Fitting a nanobody to a DUF4440 protein

A methionine at the very start of the target chain lies against three aromatic side chains of our starting nanobody. It belongs to a DUF4440 domain-containing protein from an Acidobacteriota bacterium, at a site made of charged helices, loops and a short stretch of strand.

Target sequence: MRMTAEDVLRLHTDGFNRALQQQDYAALEEIYSERYMLVRPDGSVLNKEPVLRDLREQGLTFYRIDREAPVIRVFGSAAVLTADSKTTSSRNGKNTHAYVRLVAVYAQEGDAIRLVHFQIPMLPAGTSATPNEAP

Starting nanobody: QVQLVESGGGLVQAGDSLRLSCAASGRTDYLFRMGWFRQAPGKERERVASIGKTGGTTDYADSVKGRFTISRDNAKRTLYLQMNTLKPEDTAVYYCAALNRLGRFYWGQGTQVTVSS

Predicted structure:
Amino acid sequence: MRMTAEDVLRLHTDGFNRALQQQDYAALEEIYSERYMLVRPDGSVLNKEPVLRDLREQGLTFYRIDREAPVIRVFGSAAVLTADSKTTSSRNGKNTHAYVRLVAVYAQEGDAIRLVHFQIPMLPAGTSATPNEAP
Amino acid sequence: QVQLVESGGGLVQAGDSLRLSCAASGRTDYLFRMGWFRQAPGKERERVASIGKTGGTTDYADSVKGRFTISRDNAKRTLYLQMNTLKPEDTAVYYCAALNRLGRFYWGQGTQVTVSS
Repeated sequence: MRMTAEDVLRLHTDGFNRALQQQDYAALEEIYSERYMLVRPDGSVLNKEPVLRDLREQGLTFYRIDREAPVIRVFGSAAVLTADSKTTSSRNGKNTHAYVRLVAVYAQEGDAIRLVHFQIPMLPAGTSATPNEAP
Repeated sequence: QVQLVESGGGLVQAGDSLRLSCAASGRTDYLFRMGWFRQAPGKERERVASIGKTGGTTDYADSVKGRFTISRDNAKRTLYLQMNTLKPEDTAVYYCAALNRLGRFYWGQGTQVTVSS
């Protein structure tokens, strides 16, 4: 069974982003692959459990995620999503508004499409700094 | 958890029509895409048709276009496949499938369709 670009779009928006905004950690557990890797703008790398801990226990929340100009390229059992997004996040009650460019990779693992990679590239000089916190 | 149960398969003659049903139960409000797949003996499972949550986004394999119609009734939690002008090459086990918004695929057990000459 092959995933489609529409499947990936719906999973990213109605699954992953919605779960972040609703603090639905059970949904996030299902969406993240056990082999998930996050690369943050400072080059640090987090796997699934540290990311979930950050969201669940260390006060990082996302109130709003507005996606712009998504591009989804499907390569058999994997897909690459590139988008610009406007986000409002909070860390311990302190709000941050950011404009980010992101790369997300979704892959089919058995009977599920999972988020396997998320990356926020370092922005070019002269753009607003991206917060060092990504989901 | 979602369970999918197919019905309506059987033995028919070439040229006949048959309607398959798939009853969905469990957390079905999270399903956004449903579809029919089939597997003939010795062949890989192939997509027959799929339909989105609103019923407006349909997709068909070239081999069934114009002969098969997919539909869904969200109130009854039921997916349908109307199969017209059946051919011997349509003989297969037909599987209902669904994709939820968290990326999980669900499969039914299948129903046999046999089209004789």

Every structure here, and every gain, loss or tie, is a computed estimate rather than a measurement. Residues are numbered sequentially along each chain, not by an antibody scheme. Each step mutates the baseline, the best design so far.

Step 1. G52A+L102F+F105M changes two binder loops. G52 in CDR2 has no steady contact. In CDR3, L102 rests on target A27 and I31, and F105 on M1, D111 and I113. If you make these mutations, predicted binding goes up, and this becomes the baseline. F102 adds target G15. M105 keeps a backbone hydrogen bond to D111 and trades I113 for Q108 and A112, while binder W107 leaves M1. The larger ring at 102 may cover the helices better, but no mutation can be credited alone.

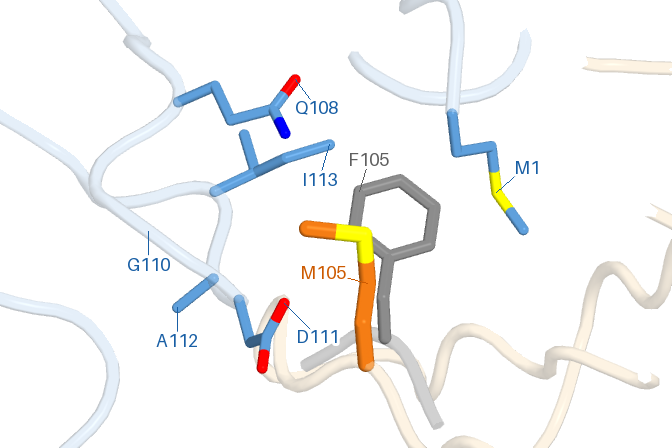
F105M near target M1, Q108, D111 and I113, with the old side chain gray, the new one orange and target residues blue. Only one of the repeated predictions is pictured each time, with dashes for its possible hydrogen bonds; some don't hold up in repeat predictions, and the text doesn't count them.

Step 2. F32I replaces a CDR1 ring lying against target D7, R10 and L11. It would seem to leave predicted affinity higher, and it is carried forward. Isoleucine touches the same three residues, so the likely difference is shape: a compact, branched hydrophobe may sit more comfortably on this helix.

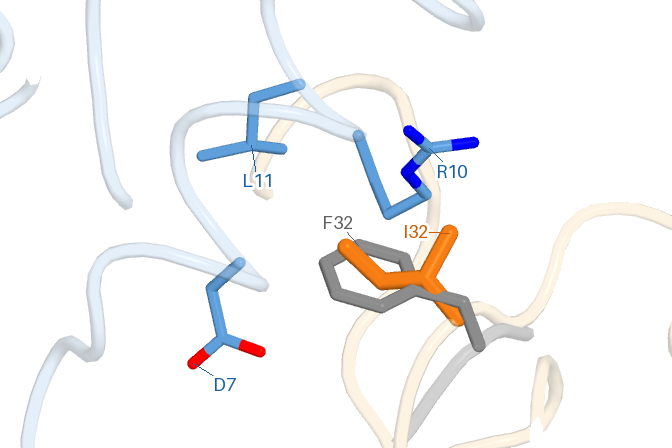
F32I beside target D7, R10 and L11.

Step 3. I32P puts proline where isoleucine meets target D7, R10 and L11. The calculations indicate that it strongly disfavors complex formation, so I32 stays. Proline reaches only R10, and binder R101 loses target G15. Proline probably covers too little of the helix, and its constrained backbone may also distort CDR1.

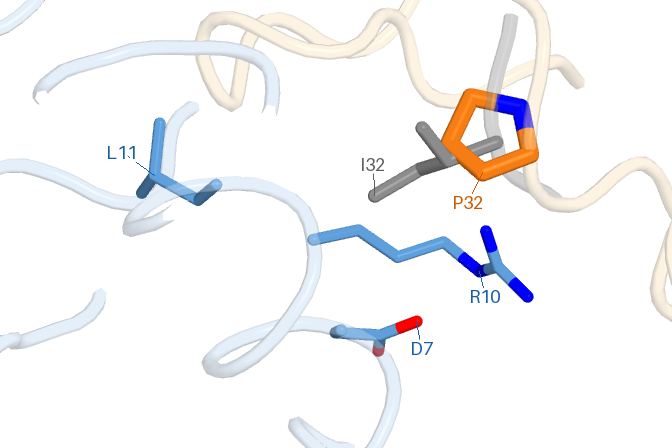
I32P beside target D7, R10 and L11.

Step 4. I32S+R101L+M105R alters the same helix contact along with R101, which touches target D14 and G15, and M105, which lies against M1, Q108, D111 and I113. According to the prediction, the variant binds far worse than the baseline and is dropped. It cannot be placed reliably on the target. Making two hydrophobic contact residues polar is a plausible cause.

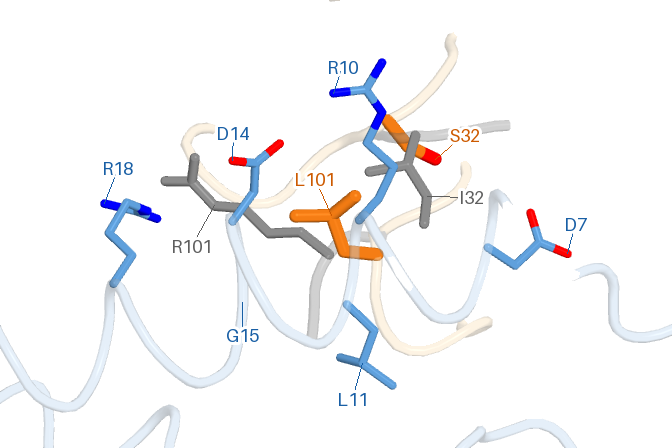
R101L and I32S with target D7, R10, L11, D14, G15 and R18.

Step 5. D59Y+A97V+R104Y changes two residues that graze the target, D59 at R2 and A97 at M1, plus R104, which forms a salt bridge with target E30. The model expects sharply diminished binding, and the baseline stands. No trustworthy complex emerges. Tyrosine cannot replace the charge pair with E30, though either other mutation could also be responsible.

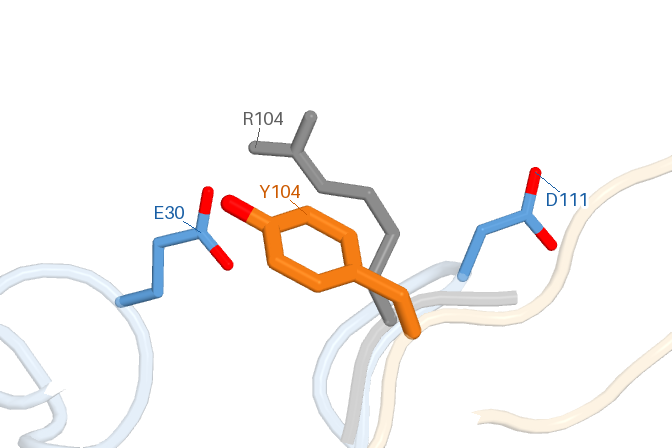
R104Y near target E30 and D111, with the variant laid onto the earlier design's pose.

Step 6. G103I+R104K+M105H rewrites three consecutive CDR3 residues. G103 and M105 make backbone hydrogen bonds to target I113 and D111, flanking R104's bridge to E30. Make these changes and predicted binding goes down steeply, so none is kept. The model finds no convincing arrangement. One possibility is that backbone pairing this close leaves no room for a branched side chain at 103.

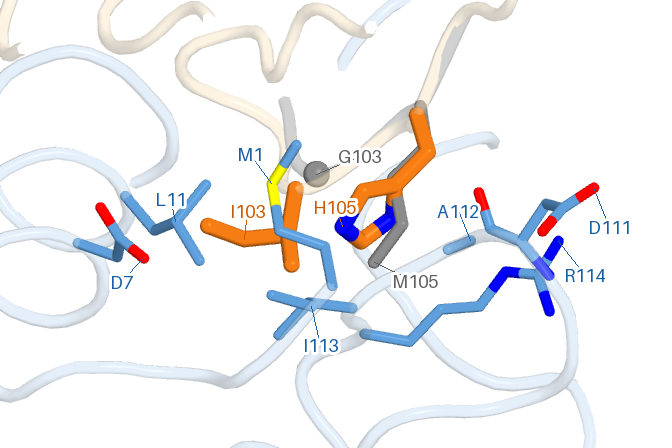
G103I and M105H overlaid on the earlier design's pose, near target M1, L11, D111 and I113.

Step 7. I32S now comes alone, at the contact with target D7, R10 and L11. It appears to leave computed affinity much lower, with no dependable pose, and I32 remains. This mutation would suffice to explain step 4, although that does not clear its companions there. Serine is probably too small and polar for this patch.

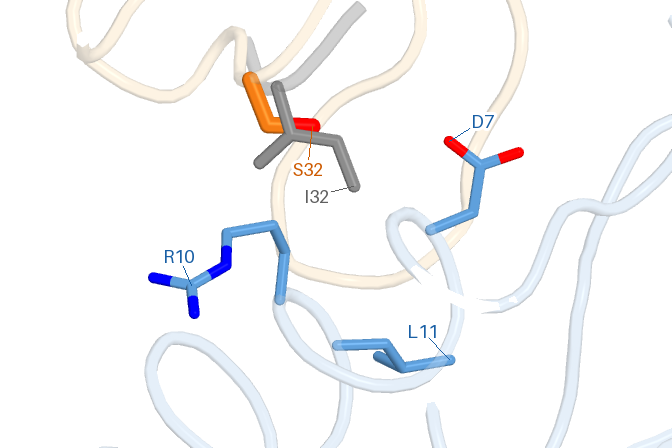
I32S beside target D7, R10 and L11.

Step 8. Y30I+T54L+G55S changes one CDR1 and two CDR2 residues, none in steady contact with the target. The calculations indicate that the trio favors complex formation, making it the new baseline. L54 leans on target R10, S55 hydrogen-bonds to E6, and framework R47 gains contact with target R2. I30 still has no steady partner, so the benefit plausibly comes from bringing CDR2 into the interface.

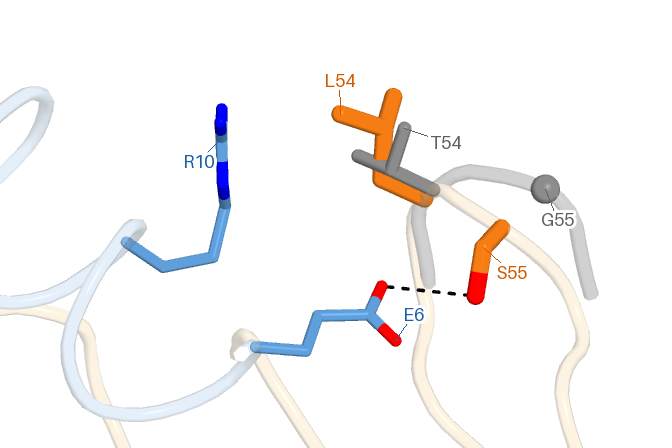
T54L and G55S with target E6 and R10.

Step 9. I32K+R33N+L99Y replaces three residues around target D7. I32 touches it, R33 forms a salt bridge with it, and L99 spans it, M1 and I113. The variant is predicted to bind far worse than the baseline and is set aside. Its placement is uncertain, but losing the bridge while putting a charge at 32 could disrupt the whole cluster.

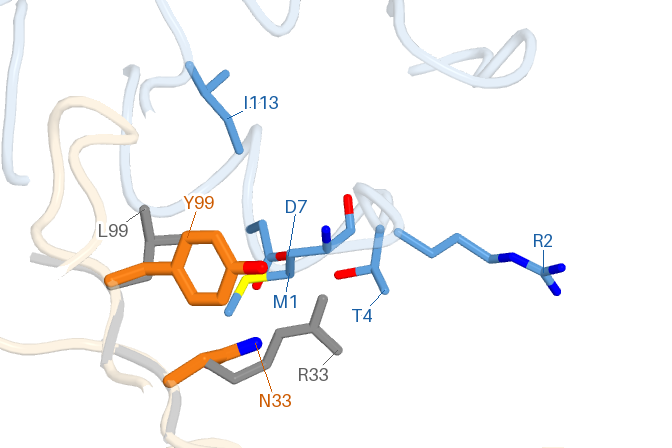
R33N and L99Y laid onto the earlier design's pose, near target M1, T4, D7 and I113.

Step 10. A52T+S55G+T57S surrounds target E6, which A52 and T57 brush and S55 hydrogen-bonds. The model expects essentially unaltered binding, so the baseline is retained. T52 still only brushes E6, while G55 and S57 have no steady contact. Elsewhere, binder M105 gains target I113, and binder R47 and W107 lose packing. The bond to E6 looks dispensable, unless other changes offset its loss.

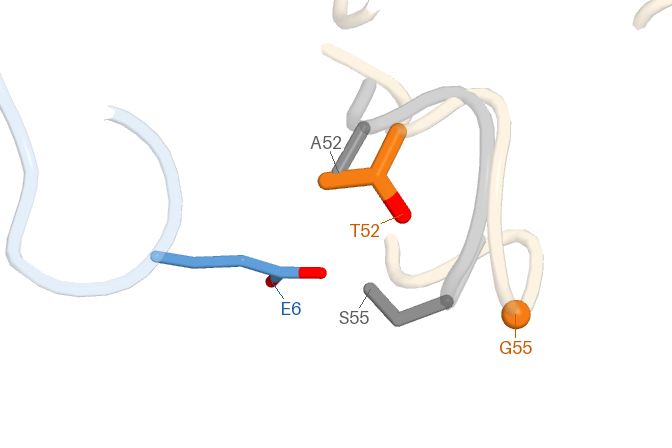
S55G and A52T beside target E6.

Step 11. R33H+L54I+F102I touches all three loops: R33 pairs with target D7, L54 rests on R10, and F102 covers G15, A27 and I31. If you make these mutations, predicted binding stays about level, and the baseline is unchanged. The nanobody shifts. H33 hydrogen-bonds to D7 and touches E6 and R10, I54 meets D14, and I102 meets A27 and E30. The new contacts may roughly compensate for the old.

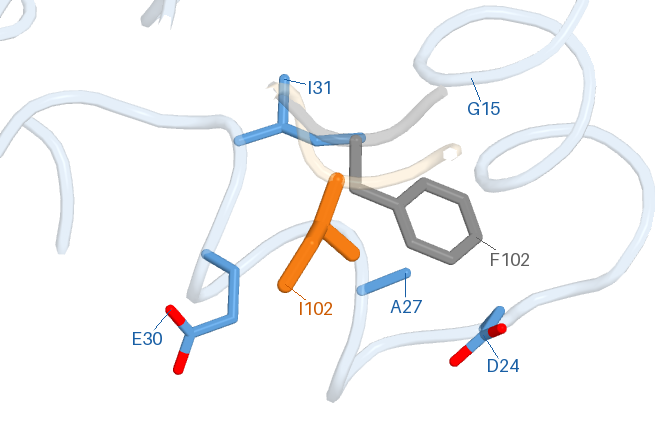
F102I among target G15, A27, E30 and I31.

Step 12. K53T+T57D+R101S makes the binder less positive. K53 has no steady contact, T57 skims target E6, and R101 touches D14, G15 and R18, hydrogen-bonding to the D14 backbone. Modelled affinity comes out higher, and all three are carried forward. T53 hydrogen-bonds to target R10, and S101 keeps contact with D14 without putting a positive charge beside R18. Those changes may outweigh the repulsion between D57 and target E6.

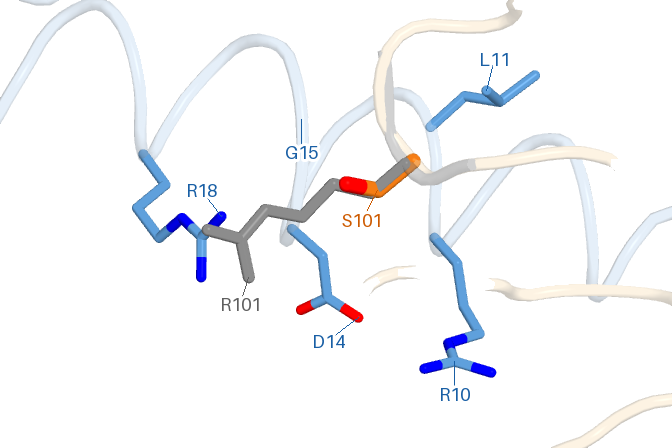
R101S with target D14, G15 and R18.

Step 13. R27L+A52I+L99M changes R27, which has no steady contact, A52, which just reaches target E6, and L99, which rests on I113. The calculations indicate that this strongly disfavors the complex, and it is discarded. I52 now presses on E6 and M99 adds M1, D7 and L11, while binder I32 loses D7 and R47 loses R2. Crowding is possible, but the contacts do not clearly explain so large a drop.

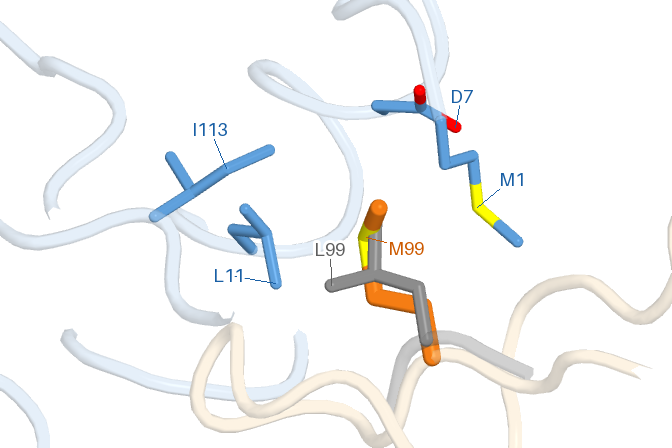
L99M among target M1, D7, L11 and I113.

Step 14. S55I+N100Y+F102Y replaces S55, hydrogen-bonded to target E6, N100, at the edge of L11, and F102, on G15, A27 and I31. According to the prediction, the variant binds worse than the baseline, which stays. Y102 keeps those contacts and adds a hydrogen bond to target D24, while Y100 remains peripheral. I55 touches E6 without bonding, and binder R33 loses its hydrogen bond to target T4. The lost bonds may cost more than the new one returns.

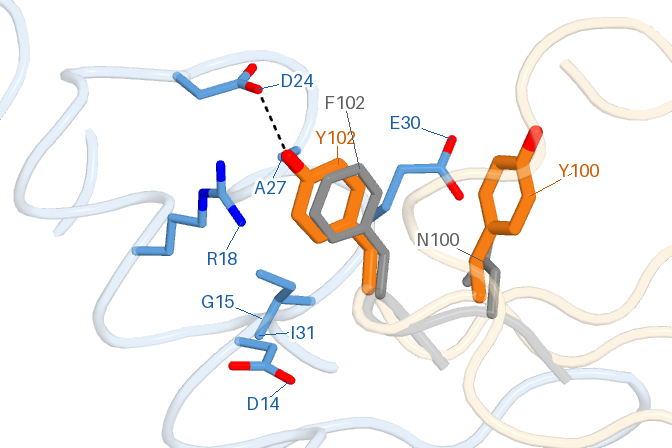
F102Y and N100Y near target G15, D24, A27 and I31.

Step 15. I32Y returns a ring to the position facing target D7, R10 and L11. The model expects greatly diminished binding and offers no reliable pose, so I32 is kept. Since phenylalanine is accommodated here, tyrosine's hydroxyl may add length or polarity that the patch cannot accept.

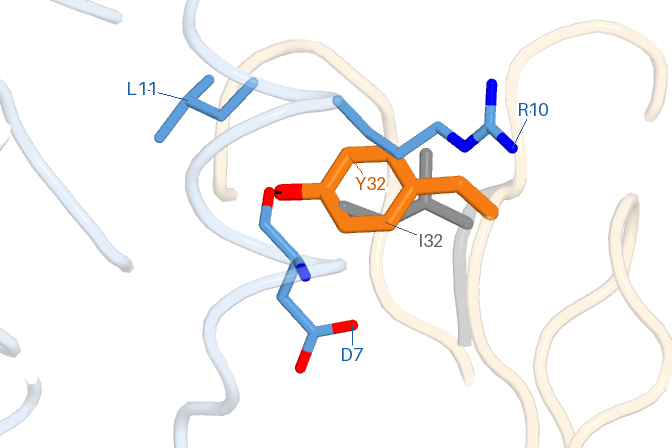
I32Y beside target D7, R10 and L11.

The best design comes from step 12 and also carries the mutations of steps 1, 2 and 8. It is predicted to bind far better than the start, with a confidently modelled interface.

Final nanobody: QVQLVESGGGLVQAGDSLRLSCAASGRTDILIRMGWFRQAPGKERERVASIATLSGDTDYADSVKGRFTISRDNAKRTLYLQMNTLKPEDTAVYYCAALNSFGRMYWGQGTQVTVSS

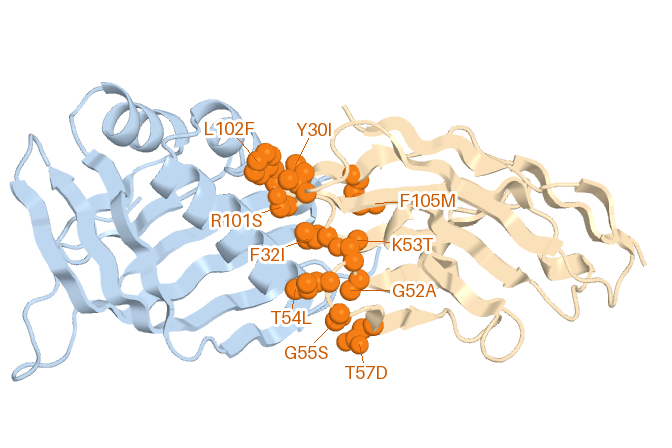
The final complex, with the target pale blue, the binder pale orange and side chains that differ from the start as orange spheres.

So what does this target want? The predictions most clearly favor a compact hydrophobe at binder position 32, against target D7, R10 and L11. Isoleucine beats phenylalanine, while proline, serine and tyrosine each fare far worse.

The other preferences come from combined mutations and are less certain. In CDR3, the favored design has phenylalanine at 102 over target G15, A27 and I31, a small neutral residue at 101, and leucine at 99 on I113. Its G103 and M105 pair with the backbone of target I113 and D111. Binder position 33 supplies a polar partner for target D7, and CDR2 meets R10 and E6 with leucine at 54 and small hydroxyl side chains at 53 and 55.

The predictions suggest avoiding positive charge beside target R18 and bulk at binder position 103, and being cautious about replacing binder R104. They also argue against adding contacts at the expense of I32's fit on the helix.